The binder, a nanobody, covers a patch of β-strands and neighbouring loops on a fibronectin type-III domain-containing protein from Timema. The surface mixes aromatic and aliphatic side chains with scattered charges. All structures and binding effects described here are computed, not measured.

Target sequence: MGPERVHVVKPVLSILGPRSVAIKWQDTPCADQFSVCWGSWPDKVLYTCHTDTNTNTSLTVTGLQPTTKYTFILTALGSNRERSDPFVFAVLMPRVKTFKSGRT

Starting nanobody: QVQLQESGGGLVQAGGSLRLSCAASGSTSRIIGTGWYRQAPGKEREQVAGIFNNGLTNYADSVKGRFTISRDNDTVYLQMNSLKPEDTAVYYCAALSYPESDLGGLVSYWGQGTQVTVSS

Modelled complex:
Amino acid sequence: MGPERVHVVKPVLSILGPRSVAIKWQDTPCADQFSVCWGSWPDKVLYTCHTDTNTNTSLTVTGLQPTTKYTFILTALGSNRERSDPFVFAVLMPRVKTFKSGRT
Amino acid sequence: QVQLQESGGGLVQAGGSLRLSCAASGSTSRIIGTGWYRQAPGKEREQVAGIFNNGLTNYADSVKGRFTISRDNDTVYLQMNSLKPEDTAVYYCAALSYPESDLGGLVSYWGQGTQVTVSS
């Protein structure tokens, strides 16, 4: 547990469908936990958060709305009330695919 | 605890400009992003623009190219150019912050609002 500051690096994001994403991040020195928060534009309730131990470095977020822009915030949490600078990124969720009948 | 004070609102003719300021005080080191919201009479509050500490910005489609959000230390600005009557609203500043605890979610703090009125 170093005197080194806890930090995060850019995570990898994969859009799994119109309502879900997978976020994967690297474990970092001195991190005990990682927090992922997200919120939609223009949602009045800004953010939902999930915190996990450093043994888990991925999260699948479900229940998102299609065609909606979301901001994600990744933070590493260390001992002694230490928080990393956040890594902030945005994603636009795709539309739900619709099938048109070929019978007319 | 964070307190936000908006300023810079007023009456302006269509095509004119205003610059709104949002000064933060209190536990400002926990702020990770600040946004501007507006609410016109009879409409729901909508986010107009937002800026995070890493410089990421977002804008509503209706203001892209006309409004610019920027940050200088604990003050966030909204430069509003080419104003239109439909921009008339109460503009609110809101800050997204870590709570006092070591862990957990995020909290939002809101200013009192400043009126912007754009006459034709």

Residues are numbered sequentially along each chain, not by an antibody scheme. Each round mutates the template, the best design so far, and is judged against it.

## Round 1

What happens with L56I in CDR2 and G104K and G105I in CDR3?

Predicted binding is much weaker. In the template, Leu56 packs against target Phe89, and both glycines graze target Cys49. Larger side chains may crowd the loop, but the variant has no reliable pose to show which mutation is responsible.

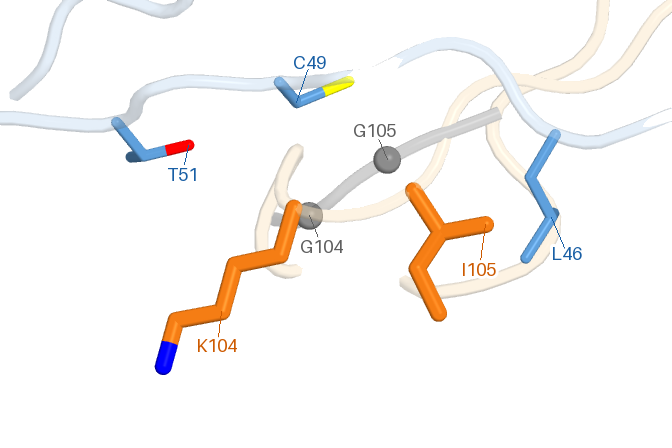
G104K and G105I near target Leu46, Cys49 and Thr51, with old side chains gray, new ones orange and target residues blue. Each close-up shows one of several predicted models, with close polar atoms joined by dashes; the discussion ignores those that don't recur across predictions.

## Round 2

How do I32V in CDR1 and L56T in CDR2 fare?

The pair underperforms in silico. Ile32 normally rests on target Ile73 and Pro86, and Leu56 on target Phe89. Both replacements offer less hydrophobic surface, a plausible cost, though the model cannot place this variant with confidence.

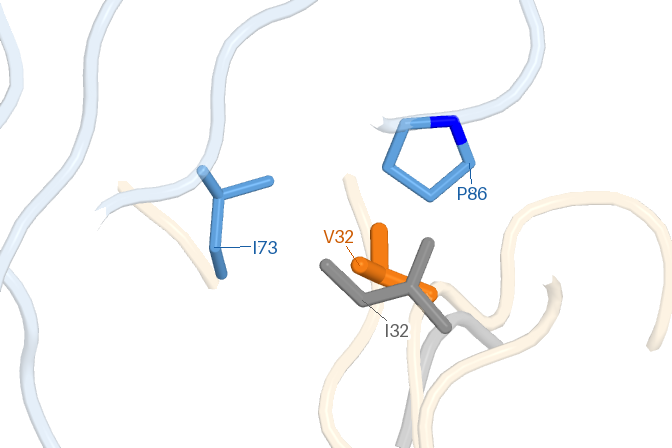
I32V beside target Ile73 and Pro86.

## Round 3

What follows from F52Y in CDR2 with Y98F and S108K in CDR3?

These mutations are predicted to be tolerated, with no real gain, so the template stays. Tyr52 keeps the packing on target Thr71 and Val88 and adds a hydrogen bond to target Tyr47. Lys108 forms a salt bridge with target Asp43, whose backbone now bonds to binder Gln47.

Meanwhile, Phe98 still packs on target Arg83 but cannot hydrogen-bond to target Thr75, and Leu56 leaves target Phe89. Gains and losses may cancel.

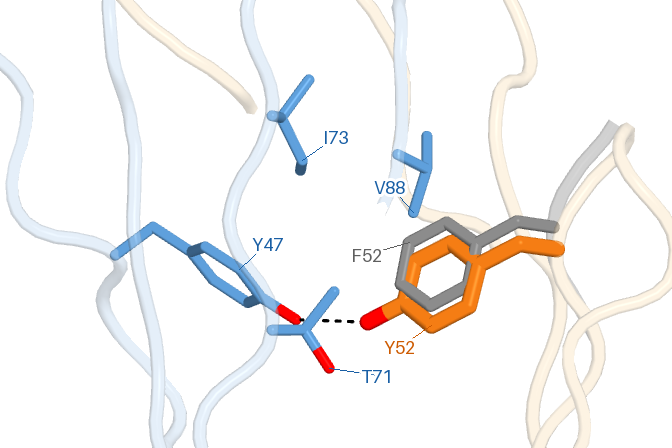
F52Y among target Tyr47, Thr71, Ile73 and Val88.

## Round 4

What do Y98F, L103N and G105L do together in CDR3?

They are expected to reduce affinity. Leu105 gains packing on target Cys49, but polar Asn103 gives up the leucine's contact with target Leu77. Position 98 again loses its bond to target Thr75, and Leu56 its packing on target Phe89. Those last losses also occur in round 3, which points tentatively to positions 103 and 105.

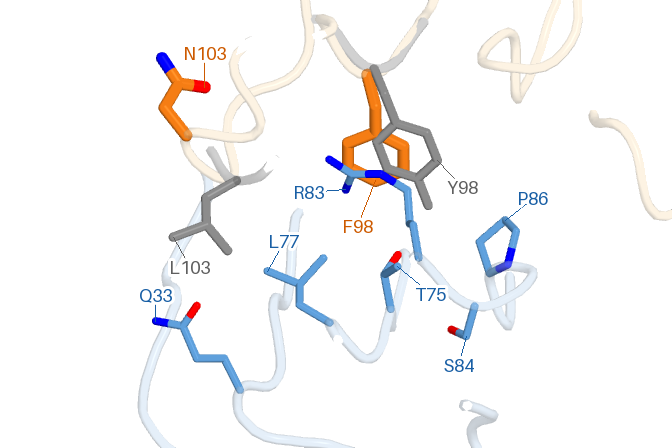
Y98F and L103N with target Thr75, Leu77, Arg83 and Pro86.

## Round 5

Where do D102S, L103V and S108T, all in CDR3, leave the design?

Predicted binding is essentially unchanged, and the template is kept. Ser102 still touches target Arg81 but lacks the aspartate's salt bridge to it and the backbone hydrogen bond to target Arg83. Val103 loses target Leu77, while Thr108 only brushes target Val45. The lost contacts apparently contribute little in this pose.

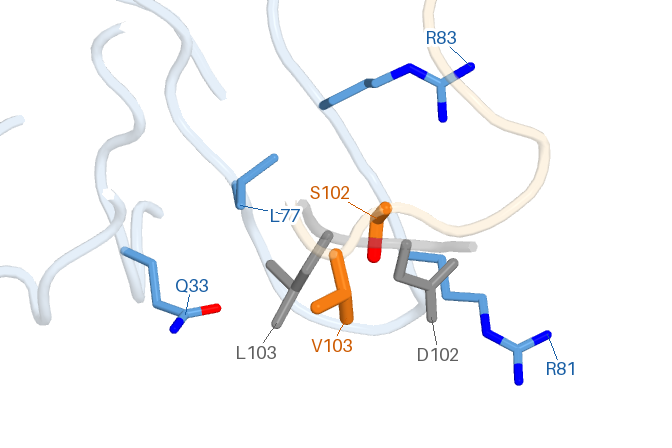
D102S and L103V near target Leu77, Arg81 and Arg83.

## Round 6

What comes of R30E in CDR1 with G50S and N58L in CDR2?

This variant outperforms the template in silico and replaces it. Glu30 makes no lasting contact but removes a positive charge near target Arg83. Where glycine hardly reached target Trp41, Ser50 packs against it and forms a hydrogen bond. Leu58 stays on that tryptophan and trades the asparagine's bond to target Lys69 for packing on target Ala90.

The pose shifts too. Binder Gln47 bonds to target Trp41, Asn54 packs on target Val88, and Tyr98 switches its hydrogen bond from target Thr75 to Ser35, while Phe52 and Leu96 lose some packing. A closer fit around the tryptophan and less repulsion could both help.

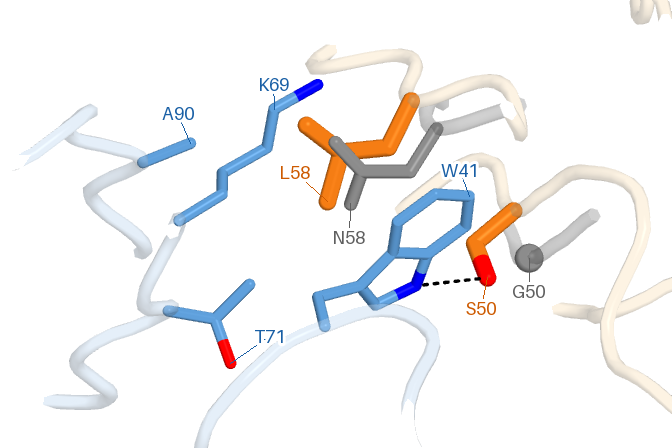
N58L and G50S with target Trp41, Lys69, Thr71 and Ala90.

## Round 7

How does CDR3 respond to Y98F and D102W?

The combination is predicted to be highly damaging. Phe98 loses the tyrosine's hydrogen bond to target Ser35 and its packing on target Cys37 and Ile73. Asp102 only skimmed target Tyr47, whereas Trp102 settles on target Leu77. The pose moves, and Ser50's bond to target Trp41 breaks. The bulky tryptophan may pull the loop out of position.

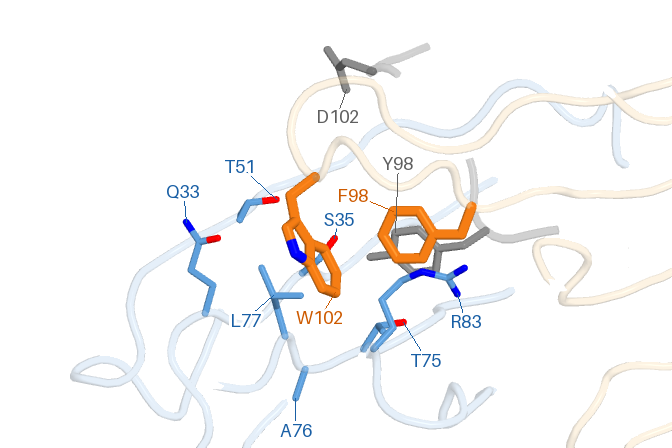
Y98F and D102W near target Ser35, Thr75, Leu77 and Arg83.

## Round 8

What is the effect of L56R in CDR2 plus L103F in CDR3?

A large drop in affinity is predicted. Leu56 now lies on target Val88 and Ala90, a nonpolar spot that probably suits charged arginine poorly. Leu103 just grazes target Leu46. With no dependable pose for the variant, the phenylalanine's part is unclear.

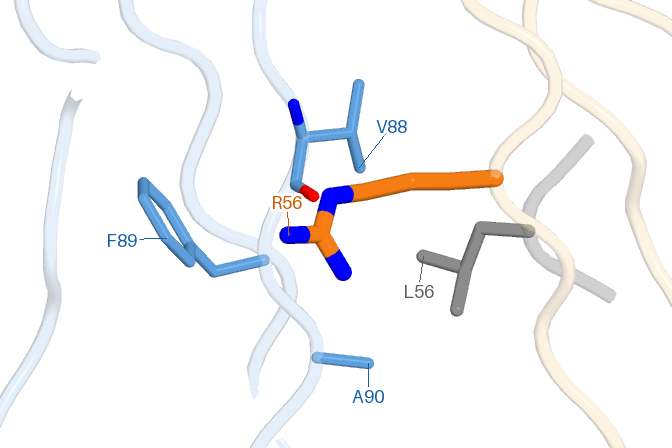
L56R beside target Val88, Phe89 and Ala90.

## Round 9

How do the CDR3 mutations G104L and L106F compare with the template?

They underperform badly in silico. Gly104 lies lightly against target Leu46 and Tyr47, and Leu106 packs on target Tyr47 and Ile73. Extra bulk may not fit here, although no convincing pose emerges to confirm it.

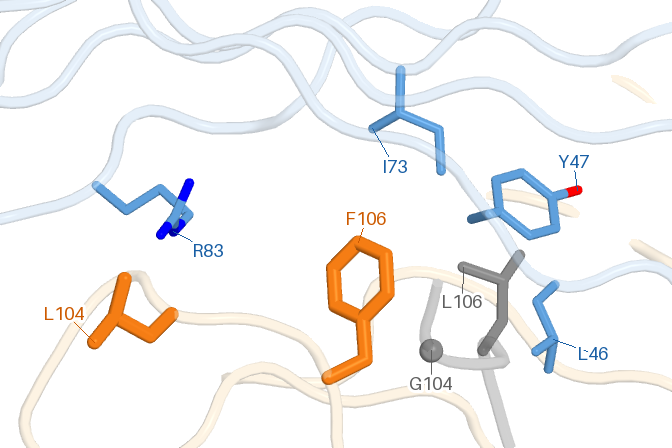
L106F and G104L, laid onto the template's pose, with target Leu46, Tyr47, Ile73 and Arg83.

## Round 10

What results from L58P in CDR2 and L103Y in CDR3?

Binding is predicted to be far weaker. Proline replaces the leucine that covers target Trp41 and Ala90, and its ring could distort the binder's backbone. Tyr103 brings an aromatic group where leucine scarcely met target Leu46. The variant's pose is too uncertain to separate these effects.

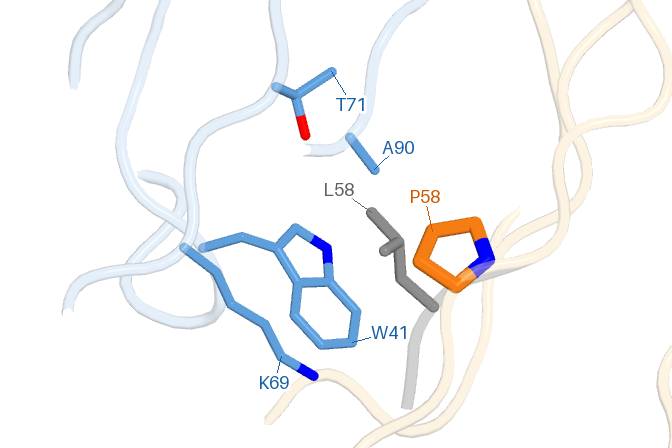
L58P with target Trp41, Lys69, Thr71 and Ala90.

## Round 11

What happens when L56F and Y59P in CDR2 join G104P in CDR3?

Together they are expected to reduce affinity sharply. Phe56 preserves the packing on target Val88 and Ala90. Pro59 loses light contact with target Trp41 and Lys69, and Pro104 with target Leu46 and Tyr47. As the pose shifts, Ser50 and Tyr98 lose their hydrogen bonds to target Trp41 and Ser35. The prolines may force unsuitable backbone shapes.

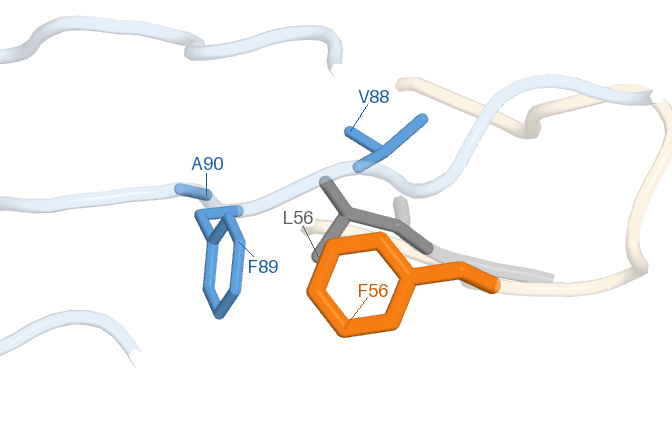
L56F beside target Val88, Phe89 and Ala90.

## Round 12

How do S50G and L58N in CDR2 perform alongside G105K in CDR3?

The variant underperforms in silico. Gly50 and binder Gln47 lose their hydrogen bonds to target Trp41, and Asn58 exchanges packing on target Ala90 for bonds to target Lys69 and Thr71. Lys105 packs on target Leu46 and binder Glu100 pairs with target Arg83, without making up the loss. Since Glu30 remains, this suggests that Ser50 and Leu58 matter as a pair, though G105K clouds the comparison.

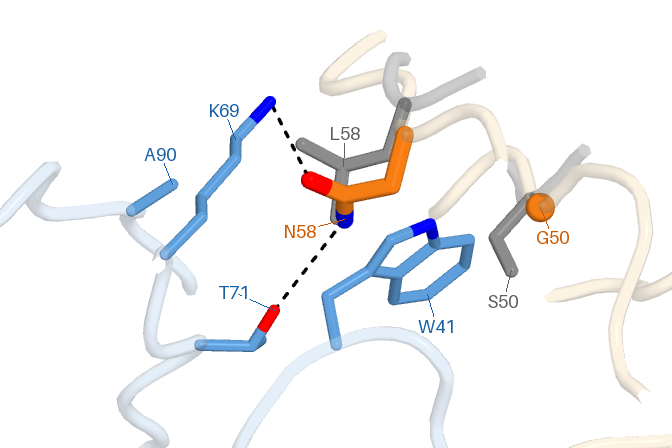
L58N and S50G with target Trp41, Lys69, Thr71 and Ala90.

## Round 13

What do L103P and G105T in CDR3 bring about?

Predicted binding is much stronger, and this becomes the template. Pro103 packs on target Leu46, which the leucine only brushed, while Thr105 touches it as lightly as glycine did. In the framework, binder Tyr37 now packs against and hydrogen-bonds to target Asp43, and binder Gln47 moves its bond from target Trp41 to the Asp43 backbone.

In this design, Gly104 also makes a backbone-to-backbone hydrogen bond with target Tyr47. The new residues may stiffen CDR3 in a shape that fits this strand, but neither is tested alone.

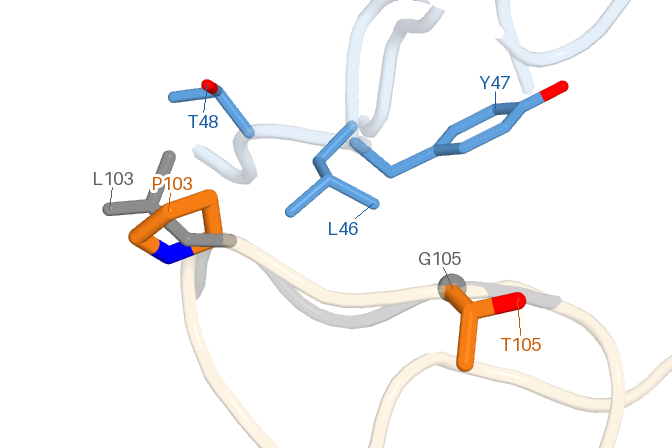
L103P and G105T beside target Leu46, Tyr47 and Thr48.

## Round 14

What is the outcome of S50I in CDR2 with D102K in CDR3?

The pair is predicted to be severely damaging. Ile50 still packs on target Trp41 but has no hydroxyl to bond with it. Lys102 abandons the aspartate's packing on target Thr48 and its hydrogen bond to the backbone of target Cys49. Binder Tyr37 also leaves target Asp43. New salt bridges to target Lys69 and Arg83 appear to be poor substitutes.

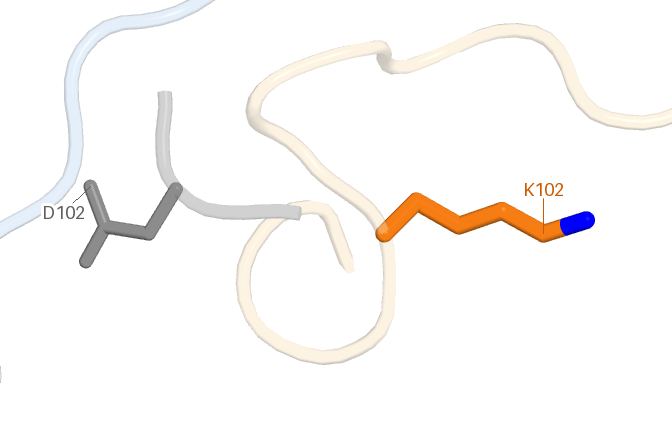
D102K, with the old binder laid onto the new pose and no target residue close enough to draw.

## Round 15

How does I32V in CDR1 combine with Y98F and P99R in CDR3?

Affinity is expected to fall. Val32 retains target Ile73 and Pro86, but Phe98 slips off target Cys37 and Ile73. Arg99 makes no stable contact where proline packed on target Cys37, Tyr47 and Cys49. The pose shifts, giving Glu30 a salt bridge to target Arg83 but breaking Gly104's bond with target Tyr47. Losing the proline is a plausible cause, though it is not isolated.

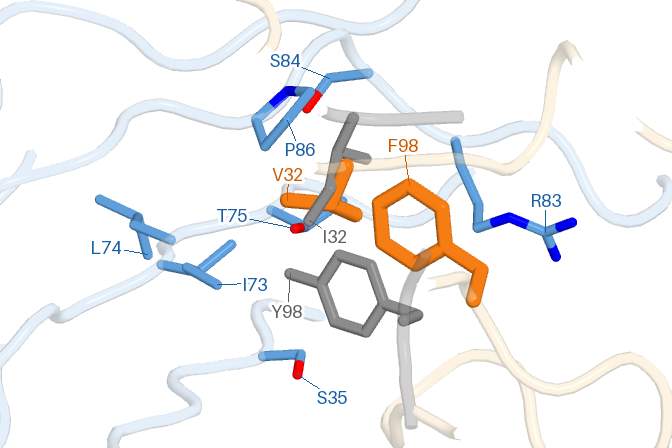
Y98F and I32V near target Ile73, Thr75, Arg83 and Pro86.

## Round 16

What follows from F52R and L58R in CDR2 with L106D in CDR3?

The variant falls far below the template in silico. Charges replace hydrophobic side chains that pack on the target: Phe52 on Val88, Leu58 on Trp41 and Ala90, and Leu106 on Tyr47 and Ile73. Burying charge there is probably costly, though no trustworthy pose is available.

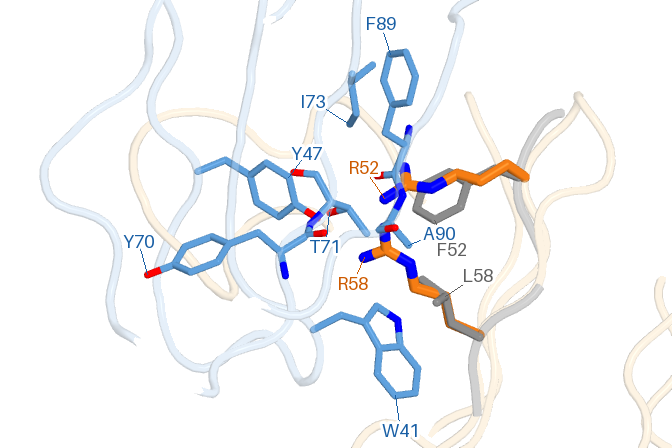
F52R and L58R, laid onto the template's pose, near target Trp41, Tyr47, Thr71 and Ala90.

## Round 17

How do Y98K and L106Y in CDR3 fare?

Predicted binding weakens greatly. Lys98 forfeits the tyrosine's packing on target Cys37, Ile73, Thr75 and Arg83, and puts a like charge near that arginine. Tyr106 keeps target Tyr47 but loses Ile73, and the framework's hydrogen bonds to target Asp43 disappear. Repulsion and lost packing are the likely costs.

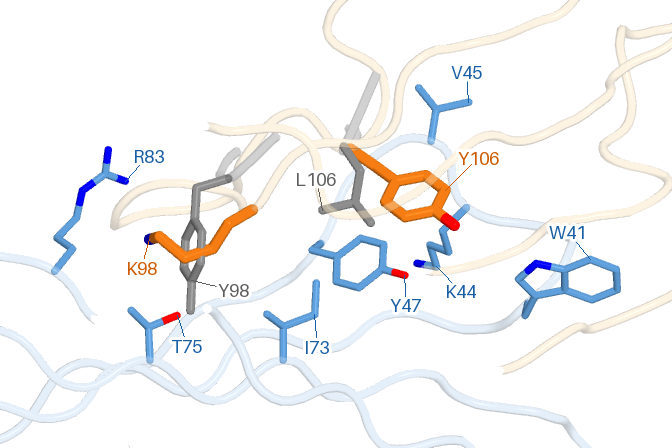
Y98K and L106Y with target Tyr47, Ile73, Thr75 and Arg83.

## What the target wants

The best design comes from round 13 and carries R30E, G50S, N58L, L103P and G105T. Its interface is modelled with confidence, and its predicted binding is far stronger than the starting nanobody's.

Final sequence: QVQLQESGGGLVQAGGSLRLSCAASGSTSEIIGTGWYRQAPGKEREQVASIFNNGLTLYADSVKGRFTISRDNDTVYLQMNSLKPEDTAVYYCAALSYPESDPGTLVSYWGQGTQVTVSS

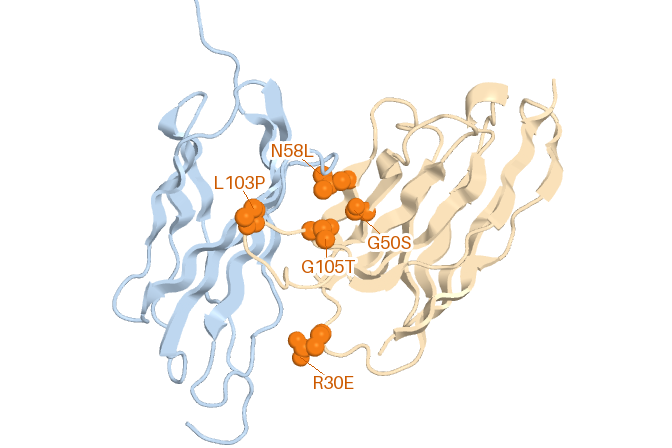
The final complex, with the target pale blue, the binder pale orange and side chains that differ from the start as orange spheres.

The predictions favor hydrophobic cover over the target's strands. Binder Phe52, Leu56 and Leu58 cover target Val88, Ala90 and Trp41, while binder Ile32, Tyr98 and Leu106 converge on target Ile73. Position 98 appears to need an aromatic ring.

They also favor specific polar partners: binder Ser50 for target Trp41, Asn54 for the target Val88 backbone, and framework Tyr37 and Gln47 for target Asp43. Along target Leu46 to Cys49, the preferred CDR3 has prolines at 99 and 103 for packing, Asp102 and Gly104 for hydrogen bonds to the backbone, and threonine at 105.

The predictions argue against charges at the hydrophobic positions, positive residues near target Arg83, prolines at binder 58 or 59, replacing Gly104, and aromatic rings at 102, 103 or 106. New salt bridges never accompany a predicted gain. Because every round combines mutations, these preferences remain inferences.